The target is an IS200/IS605 family transposase from Streptomyces.

Target sequence: MAPSRPTGTPFELRVHLALTTRRRRLVLTSELLSLTEHTMREAARQLDAEVEEFHGHADHIHVTVSYPACVSVANLVKQLKGATARAIRRSRGTTENVWSMTYYAASAGAHSSAEFDQFVEHLAQPVNN

Starting antibody Fv, numbered sequentially along each chain: VH: EVQLVQSGAEVKKPGASVKVSCKASGYTFTDYFVHWVRQAPGQGLEWIGYIYPEKGLTTYRRKFQGRVTMTADTSTSTVYMELSSLRSEDTAVYYCARRDFSDYGVYFAYWGQGTLVTVSS VL: DVQVTQSPSSLSASVGDRVTITCRSSQSLYSRNGYSVLSWYLHKPGKAPQLLIYEVSNRASGVPDRFSGSGSGTDFTLTISSLQPEDFATYYCQQYHDGVYTFGQGTKVEIK

In silico complex, binder last:
């Protein structure tokens, strides 16, 4: 018998996101990265999503986000970029959006748990065909 | 006009704690990080850490982790820095400081007047 | 943590003298996209520090033209072209690297 899944669905949806600063400017200080991470986690939770990994640099961030099937990646990115950009603008007292208009998003093809592997092994059991 | 007004001088014994306040005015208090910097007699300036008042986000220099706590009271526009387990080498003038409005810079344009904390046995 | 070393630790000068203070970082800092993370402060006893120069060479608002900054990589310089009576103070450089703000040990400029 395959182990039960924590969420009750056969798959977890994950996306790798990369956001860069406009013109790759080195403006993301430790303060702004702390604010960005906190804000992004709050905004993700309001979409029933969760930031699983957050990696910050002076000119870009990359994150792994798990999200429900009813949320499109486009909407997820829009909400996360918007919330974090607003927080940064308030903290700096500027009107400039910190993020470049473009972003990178890719499905996280890796599954990360023994539960997924065991589920896949269960499905691979022969069906006499 | 941005102003940072700090509490008065304090004299403490070793092992005690001190809590220094920094009242901000002239800007939207909750929108800006506040930093703390100190200077011991005969020494240079030493950065301690920062707080983001609205969210209570803090970062402390590793040397102070476990002894420093920063908090904010948004109703009075005041940040606090508490340093515990005081030693004689904690005798210093403590400053709160804030970065400039207009930039992504990493420099302190606005400073409080300083608070002398003396730790004497 | 990246260290910042100032020299000299003190100097004596007369009004009108040209004064040069150096600051050396133990590691080269943010050079991509032209951002620099070194600034200079003036500090007098009993007063708050005052920002003089930010991002290596930009004078802060209200700072007289006699103050200038230069440098790159690991070596940075503050120059006072003609020292004035109000310039007798201690000067600090300050850098930022990987979440840490670091000040030099200071340079005391005294009247001769």

All structures and outcomes here are computed predictions, not laboratory measurements.

The first design makes the swap light N33Y in CDR-L1, where Asn33 only grazes target Leu26. The modelled interface deteriorates sharply, and the antibody can no longer be placed reliably. So faint an original contact does not explain so large an effect. The starting design remains the incumbent, the best so far.

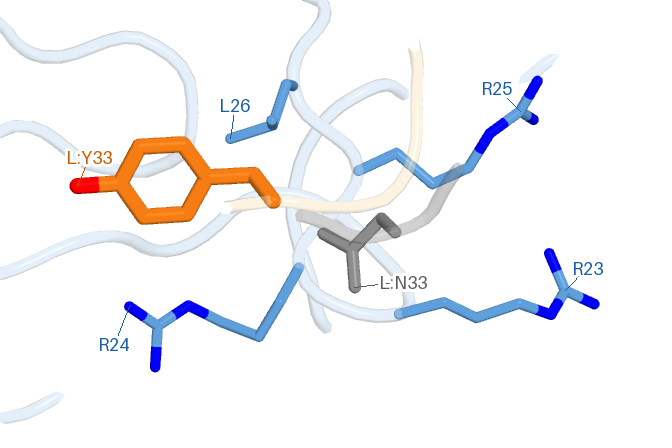
Light N33Y is overlaid on the earlier pose near target Arg25 and Leu26, with the old side chain gray, the new one orange and target residues blue. In every panel, a dashed line is a polar contact in that particular model; the text counts only contacts that most of the models share.

Heavy Y52N, in CDR-H2, replaces a tyrosine that rests against target Leu35. The result is a large predicted loss. No dependable binding arrangement emerges, probably because a short, polar amide cannot cover this helical leucine as an aromatic ring does.

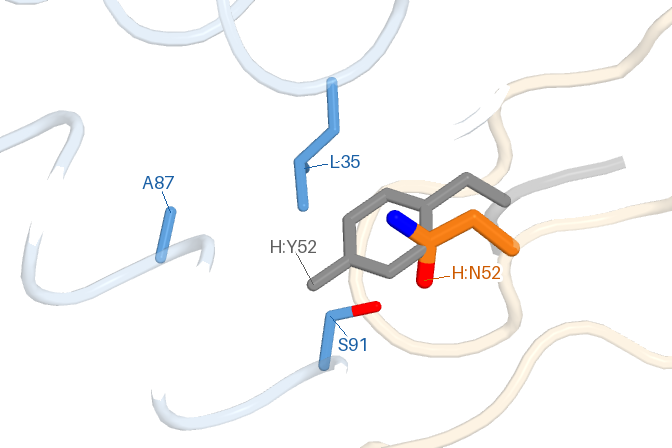
Heavy Y52N is shown with target Leu35, Ala87 and Ser91.

In heavy H35I/light R32L, the outgoing CDR-H1 histidine lies against target Glu31 and hydrogen-bonds to it, while the CDR-L1 arginine forms a salt bridge with target Asp59. The pair is predicted to impair binding severely. The model settles on no trustworthy complex. Hydrocarbon side chains would leave both carboxylates without these polar partners, but either swap could be responsible.

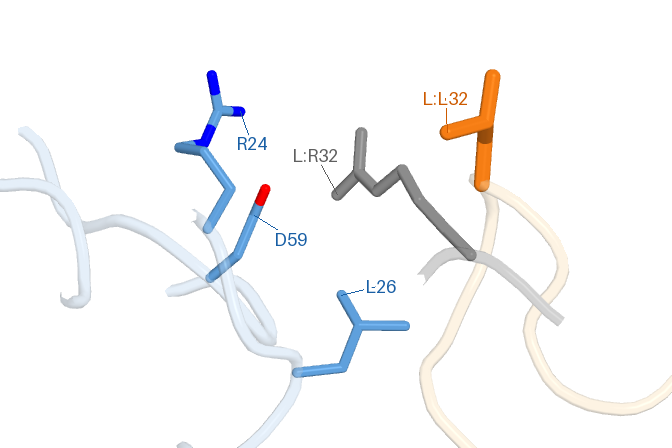
Light R32L is overlaid on the earlier pose beside target Arg24, Leu26 and Asp59.

Heavy K55F changes a CDR-H2 lysine that lies along target Leu35 and His38 and makes a salt bridge with target Glu42. The modelled interface improves, and this design becomes the incumbent. Phe55 keeps the contacts with Leu35 and His38 but gives up the salt bridge, and light Tyr35 leaves target Leu26. A rigid ring probably covers this helix face better than a flexible lysine, and an exposed ion pair is often worth little in water.

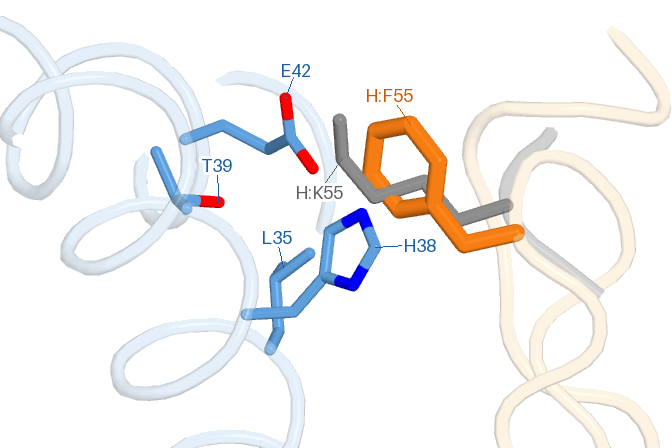
Heavy K55F is shown with target Leu35, His38, Thr39 and Glu42.

With heavy Phe55 carried forward, light N33Y is tried again, and Asn33 now just brushes target Arg25. Predicted binding is essentially unchanged. Tyr33 makes only glancing contact with target Leu26 and Ala58, apparently too little to matter. Compare the first design: the same swap can fare differently in a different background.

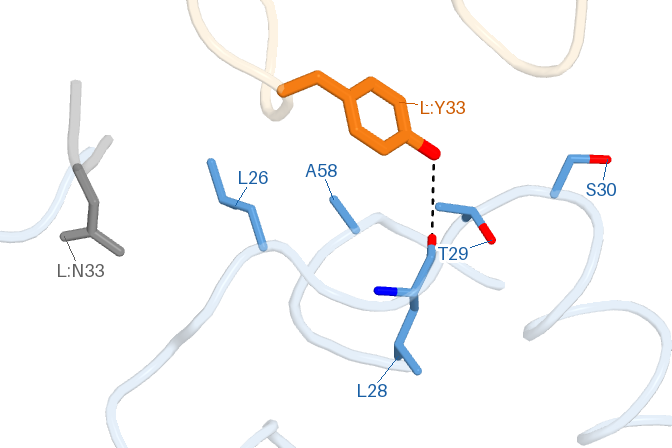
Light N33Y appears near target Leu26 and Ala58, with the old binder overlaid on the new pose.

Heavy D31N/Y50H alters Asp31 in CDR-H1, which forms a salt bridge with target Arg90, and Tyr50 in CDR-H2. That tyrosine hydrogen-bonds to the target's Ser30 side chain and the backbone of Ser30 and Glu31, and also leans on Glu31. The combination is expected to reduce affinity. His50 still touches Glu31 but loses the hydrogen bonds. Asn31 touches Arg90 without the charge pairing and has a backbone hydrogen bond with target Ser91, while heavy Tyr104 comes off target Arg92. Histidine's shorter reach is a plausible cause, though the lost salt bridge may also count.

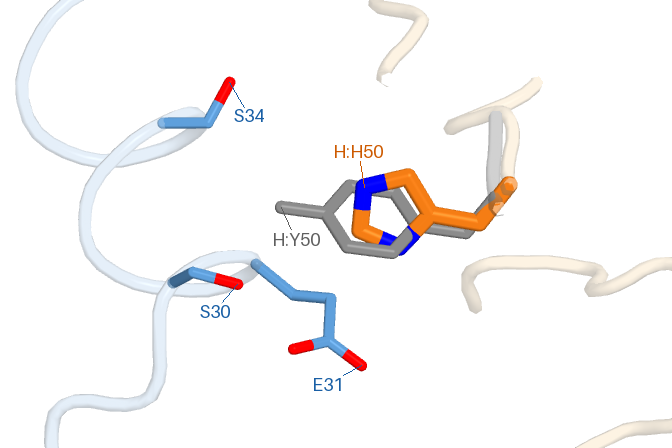
Heavy Y50H is shown with target Ser30, Glu31 and Ser34.

Heavy Y50N/V106Q replaces the same tyrosine at target Ser30 and Glu31, together with a CDR-H3 valine that sits against target Thr29. A large predicted loss follows. Gln106 keeps the Thr29 contact, and Asn50 hydrogen-bonds to Glu31 but no longer holds Ser30 or the backbone. Target Glu31 also gains a hydrogen bond from light Tyr96 and loses the one from heavy His35. The rearranged network seems a poor substitute, although the effect of Gln106 cannot be separated out.

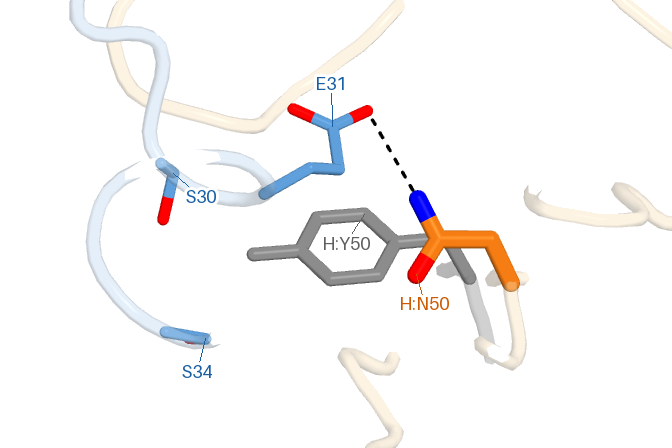
Heavy Y50N is shown with target Ser30, Glu31 and Ser34.

Light Y101L, in CDR-L3, exchanges a tyrosine that both presses against target Glu31 and hydrogen-bonds to it. This swap is predicted to impair binding greatly. Leu101 finds no lasting contact, and the antibody shifts. Heavy Arg99 and Val106 move against Glu31, heavy Tyr104 trades target Arg92 for Leu26, and heavy Tyr50 loses part of its hydrogen bonding. Leucine has neither the reach nor the hydroxyl of tyrosine, which likely helps hold the antibody in register.

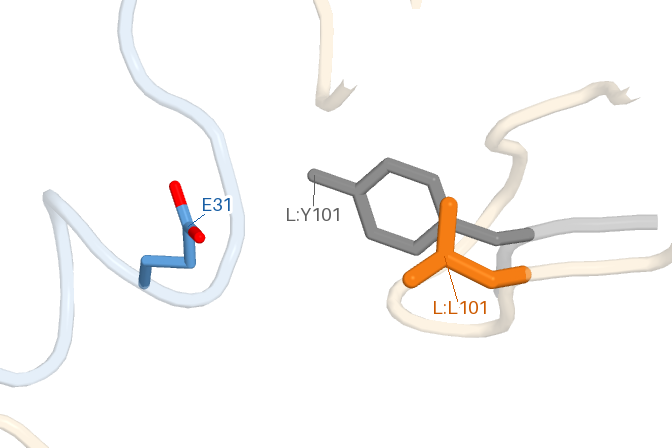
Light Y101L is shown with target Glu31.

In heavy Y104N/light N33Y, the outgoing CDR-H3 tyrosine lies against target Val27 and Arg92, and the light asparagine skims target Arg25. The modelled interface improves greatly, so both swaps join heavy K55F in the incumbent. The antibody repositions, with Asn104 hydrogen-bonding to Arg92 and Tyr33 resting on target His57. Heavy Phe101 now reaches target Leu32 and Arg92, and light Tyr35 returns to target Leu26.

Light N33Y alone makes no difference in the same background, so the predicted gain appears to need heavy Y104N, by itself or in cooperation with it. Perhaps the smaller residue lets CDR-H3 settle so that Phe101 can engage. A swap can act through its neighbours as well as its own contacts.

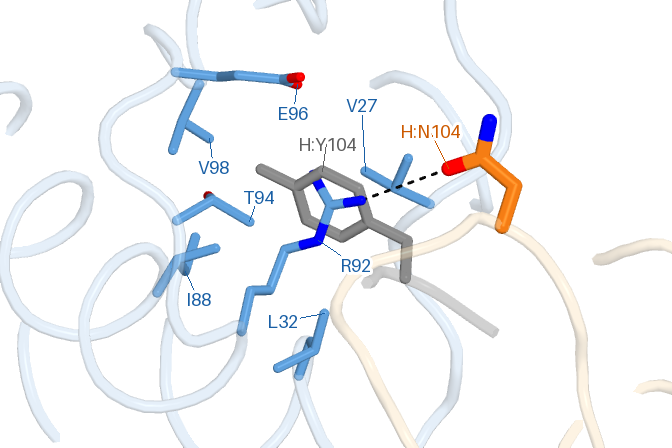
Heavy Y104N is shown among target residues including Val27, Leu32 and Arg92.

Heavy Y50R/Y52N replaces both the tyrosine bonded to target Ser30 and Glu31 and the one covering target Leu35. Expected affinity falls steeply. No credible placement is found, and the likely reason is that neither a flexible cation nor a small amide reproduces the fit of these rings along the helix.

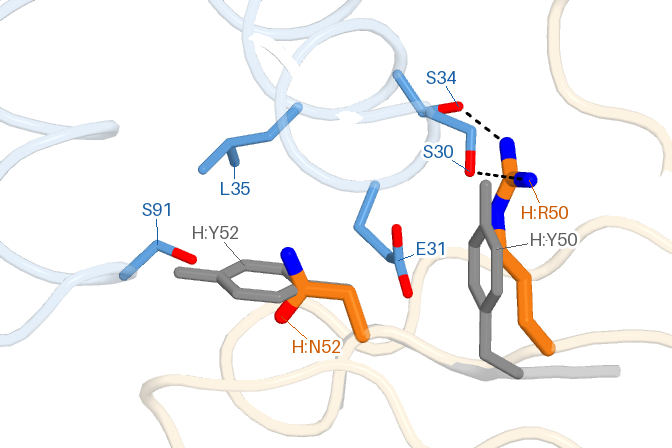
Heavy Y50R/Y52N is shown with target residues including Ser30, Glu31 and Leu35.

Heavy R99I/light Y33F changes a CDR-H3 arginine that hydrogen-bonds to target Thr29 and pairs with the charge of Glu31, along with the tyrosine on target His57. There is no clear predicted gain or loss, and the incumbent stays. Ile99 lies against Glu31, while light Phe33 has no persistent contact. Heavy Phe101 adds contacts with target Thr29 and Ser91, and heavy Asp103 nears the like charge of target Glu96. The extra packing may offset what is lost.

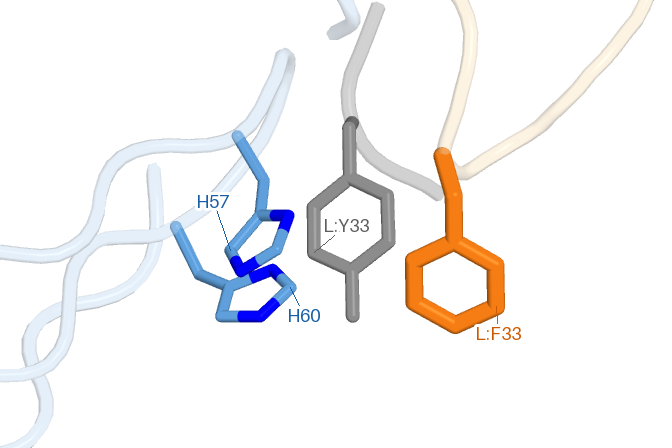
Light Y33F appears near target His57 and His60, with the old binder overlaid on the new pose.

Light Y96F/G99F acts on CDR-L3, where Tyr96 touches target Thr29 and hydrogen-bonds to the backbone of target Ser30, a residue Gly99 scarcely reaches. The modelled interface deteriorates badly, leaving the binding geometry uncertain. Removing the hydroxyl may break a useful bond, or a ring in place of glycine may crowd or strain the loop; this design cannot tell us which.

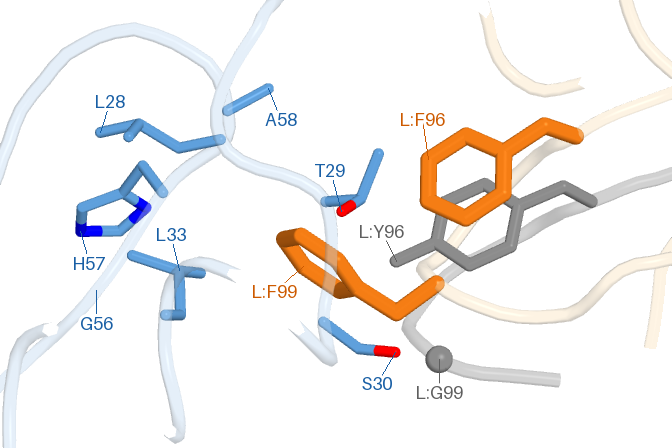
Light Y96F/G99F is shown with target residues including Thr29, Ser30 and His57.

Heavy Y52N now returns alone on the current incumbent, where Tyr52 still covers target Leu35. Again the predicted loss is large. Asn52 hardly reaches the leucine, and in neighbouring CDR-H1, heavy Asp31 and Tyr32 lose contacts at target Arg90 and Ser91. The ring therefore seems to supply nonpolar contact and help position the adjacent loop.

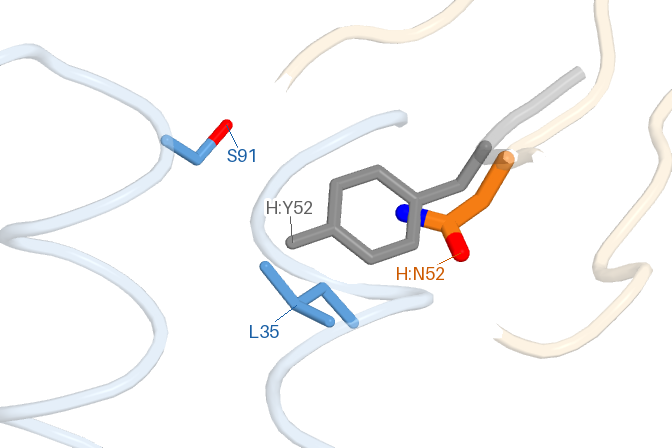
Heavy Y52N is shown with target Leu35 and Ser91.

Light R32Y replaces an arginine that, in this incumbent, lies against target Ala124. Expected affinity stays about level, and the swap is not kept. The new tyrosine has no stable partner. Light Tyr33 takes over target Ala58 from light Tyr35, and heavy Tyr32 leaves target Ser91. The arginine's contact apparently contributes little here.

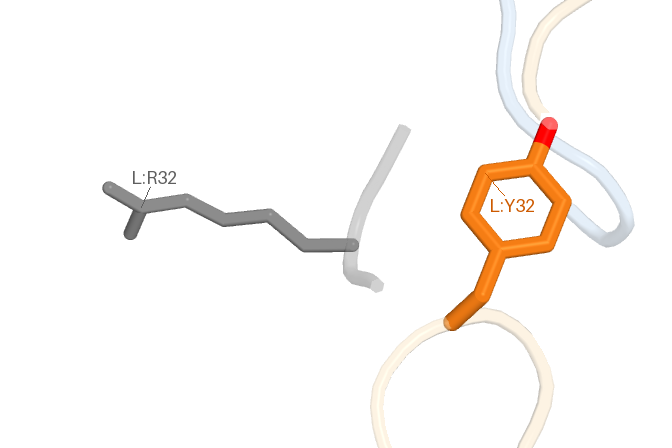
Light R32Y is shown with the old binder overlaid on the new pose and no target residue near enough to draw.

Heavy Y52L/F101E changes the tyrosine on target Leu35 and a CDR-H3 phenylalanine that nestles against target Glu31, Leu32 and Arg92, with a backbone hydrogen bond to that arginine. Together they are expected to reduce affinity markedly. Leu52 only skims Leu35, and Glu101 merely grazes target Arg92 and Gly93. Heavy Arg99 gains a hydrogen bond to the target's Ser91 backbone, but heavy Tyr32, Phe33 and Tyr50 all give up contacts. Lost aromatic packing at either site may be the cause, and the new glutamate makes no compensating salt bridge with Arg92.

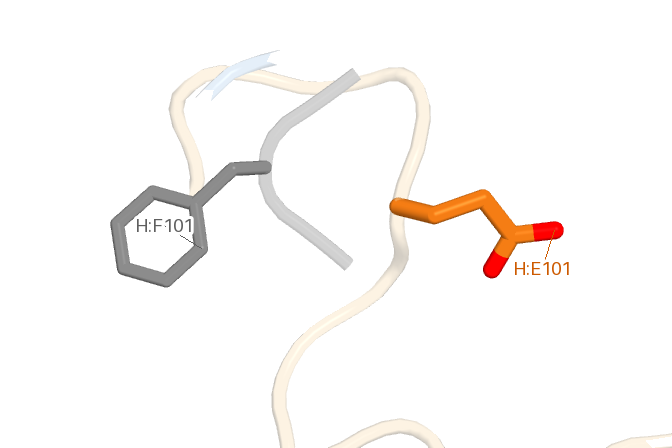
Heavy F101E is shown with the old binder overlaid on the new pose and no target residue within drawing range.

In heavy R99Q/light Y101F, both outgoing residues engage target Glu31, the arginine by a salt bridge and the tyrosine by its ring and a hydrogen bond. The arginine also bonds to target Thr29. This design is predicted to impair binding severely, and it yields no reliable complex. Since an earlier design tolerates isoleucine at heavy 99, suspicion falls on the missing hydroxyl or the combined weakening around Glu31, though neither swap is isolated.

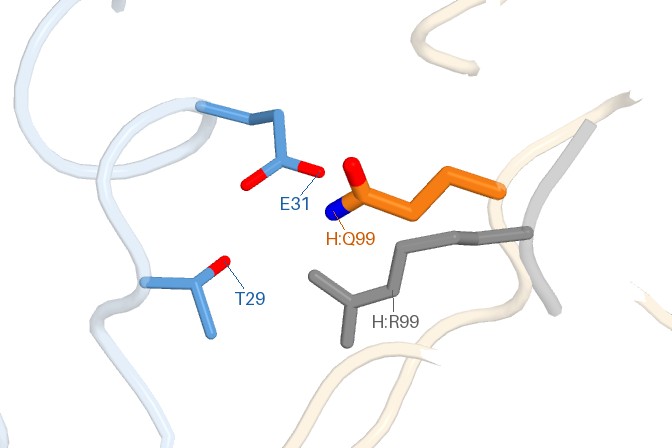
Heavy R99Q is overlaid on the earlier pose beside target Thr29 and Glu31.

Heavy F33Y adds a hydroxyl to a CDR-H1 ring that contacts target Glu31 and Leu35. The modelled interface deteriorates greatly. Tyr33 still touches Glu31 and gains a hydrogen bond to its backbone, but leaves Leu35. Heavy Tyr32 and His35 lose their packing against target Ser91 and Glu31 respectively, and heavy Tyr50 releases the target's Ser30 backbone. Accommodating the hydroxyl probably disturbs a snug site, costing more than the new bond returns.

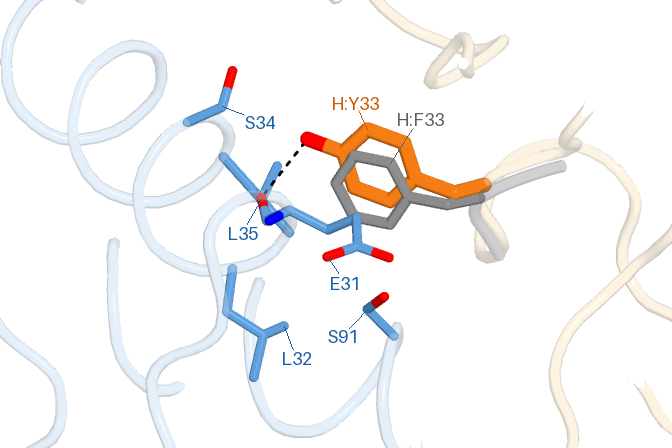
Heavy F33Y is shown with target residues including Glu31, Leu35 and Ser91.

The best design overall carries heavy K55F/Y104N and light N33Y, a large predicted gain over the start, and its interface is modelled with confidence.

Final sequence: VH: EVQLVQSGAEVKKPGASVKVSCKASGYTFTDYFVHWVRQAPGQGLEWIGYIYPEFGLTTYRRKFQGRVTMTADTSTSTVYMELSSLRSEDTAVYYCARRDFSDNGVYFAYWGQGTLVTVSS VL: DVQVTQSPSSLSASVGDRVTITCRSSQSLYSRYGYSVLSWYLHKPGKAPQLLIYEVSNRASGVPDRFSGSGSGTDFTLTISSLQPEDFATYYCQQYHDGVYTFGQGTKVEIK

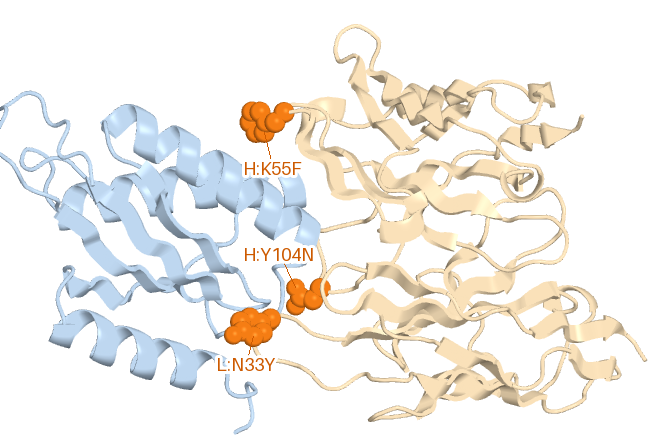
The final complex has the target in pale blue and the binder in pale orange, with the side chains changed by heavy K55F/Y104N and light N33Y as orange spheres.

The predictions favor a binder that surrounds the start of the target helix, at Ser30 and Glu31, with well-placed hydrogen-bonding rings. Heavy Tyr50 and His35 and light Tyr96 and Tyr101 fill this role, though only Tyr101 is tested alone. Farther along the helix, target Leu35 and His38 suit aromatic cover from heavy Phe33, Tyr52 and Phe55. At target Leu32 and Arg92, the favored arrangement is a ring at heavy 101 with a small, polar asparagine at heavy 104, seen together with light Tyr33 near target His57.

Light 32 and 33 and heavy 99 look more tolerant, depending on the background, and salt bridges are not always worth preserving. The predictions argue against shrinking heavy Tyr52 or light Tyr101 and against adding a hydroxyl to heavy Phe33. On the weaker evidence of paired swaps, they also discourage replacing heavy Tyr50 or His35, putting a negative charge at heavy 101, and stripping the hydroxyls from the CDR-L3 tyrosines.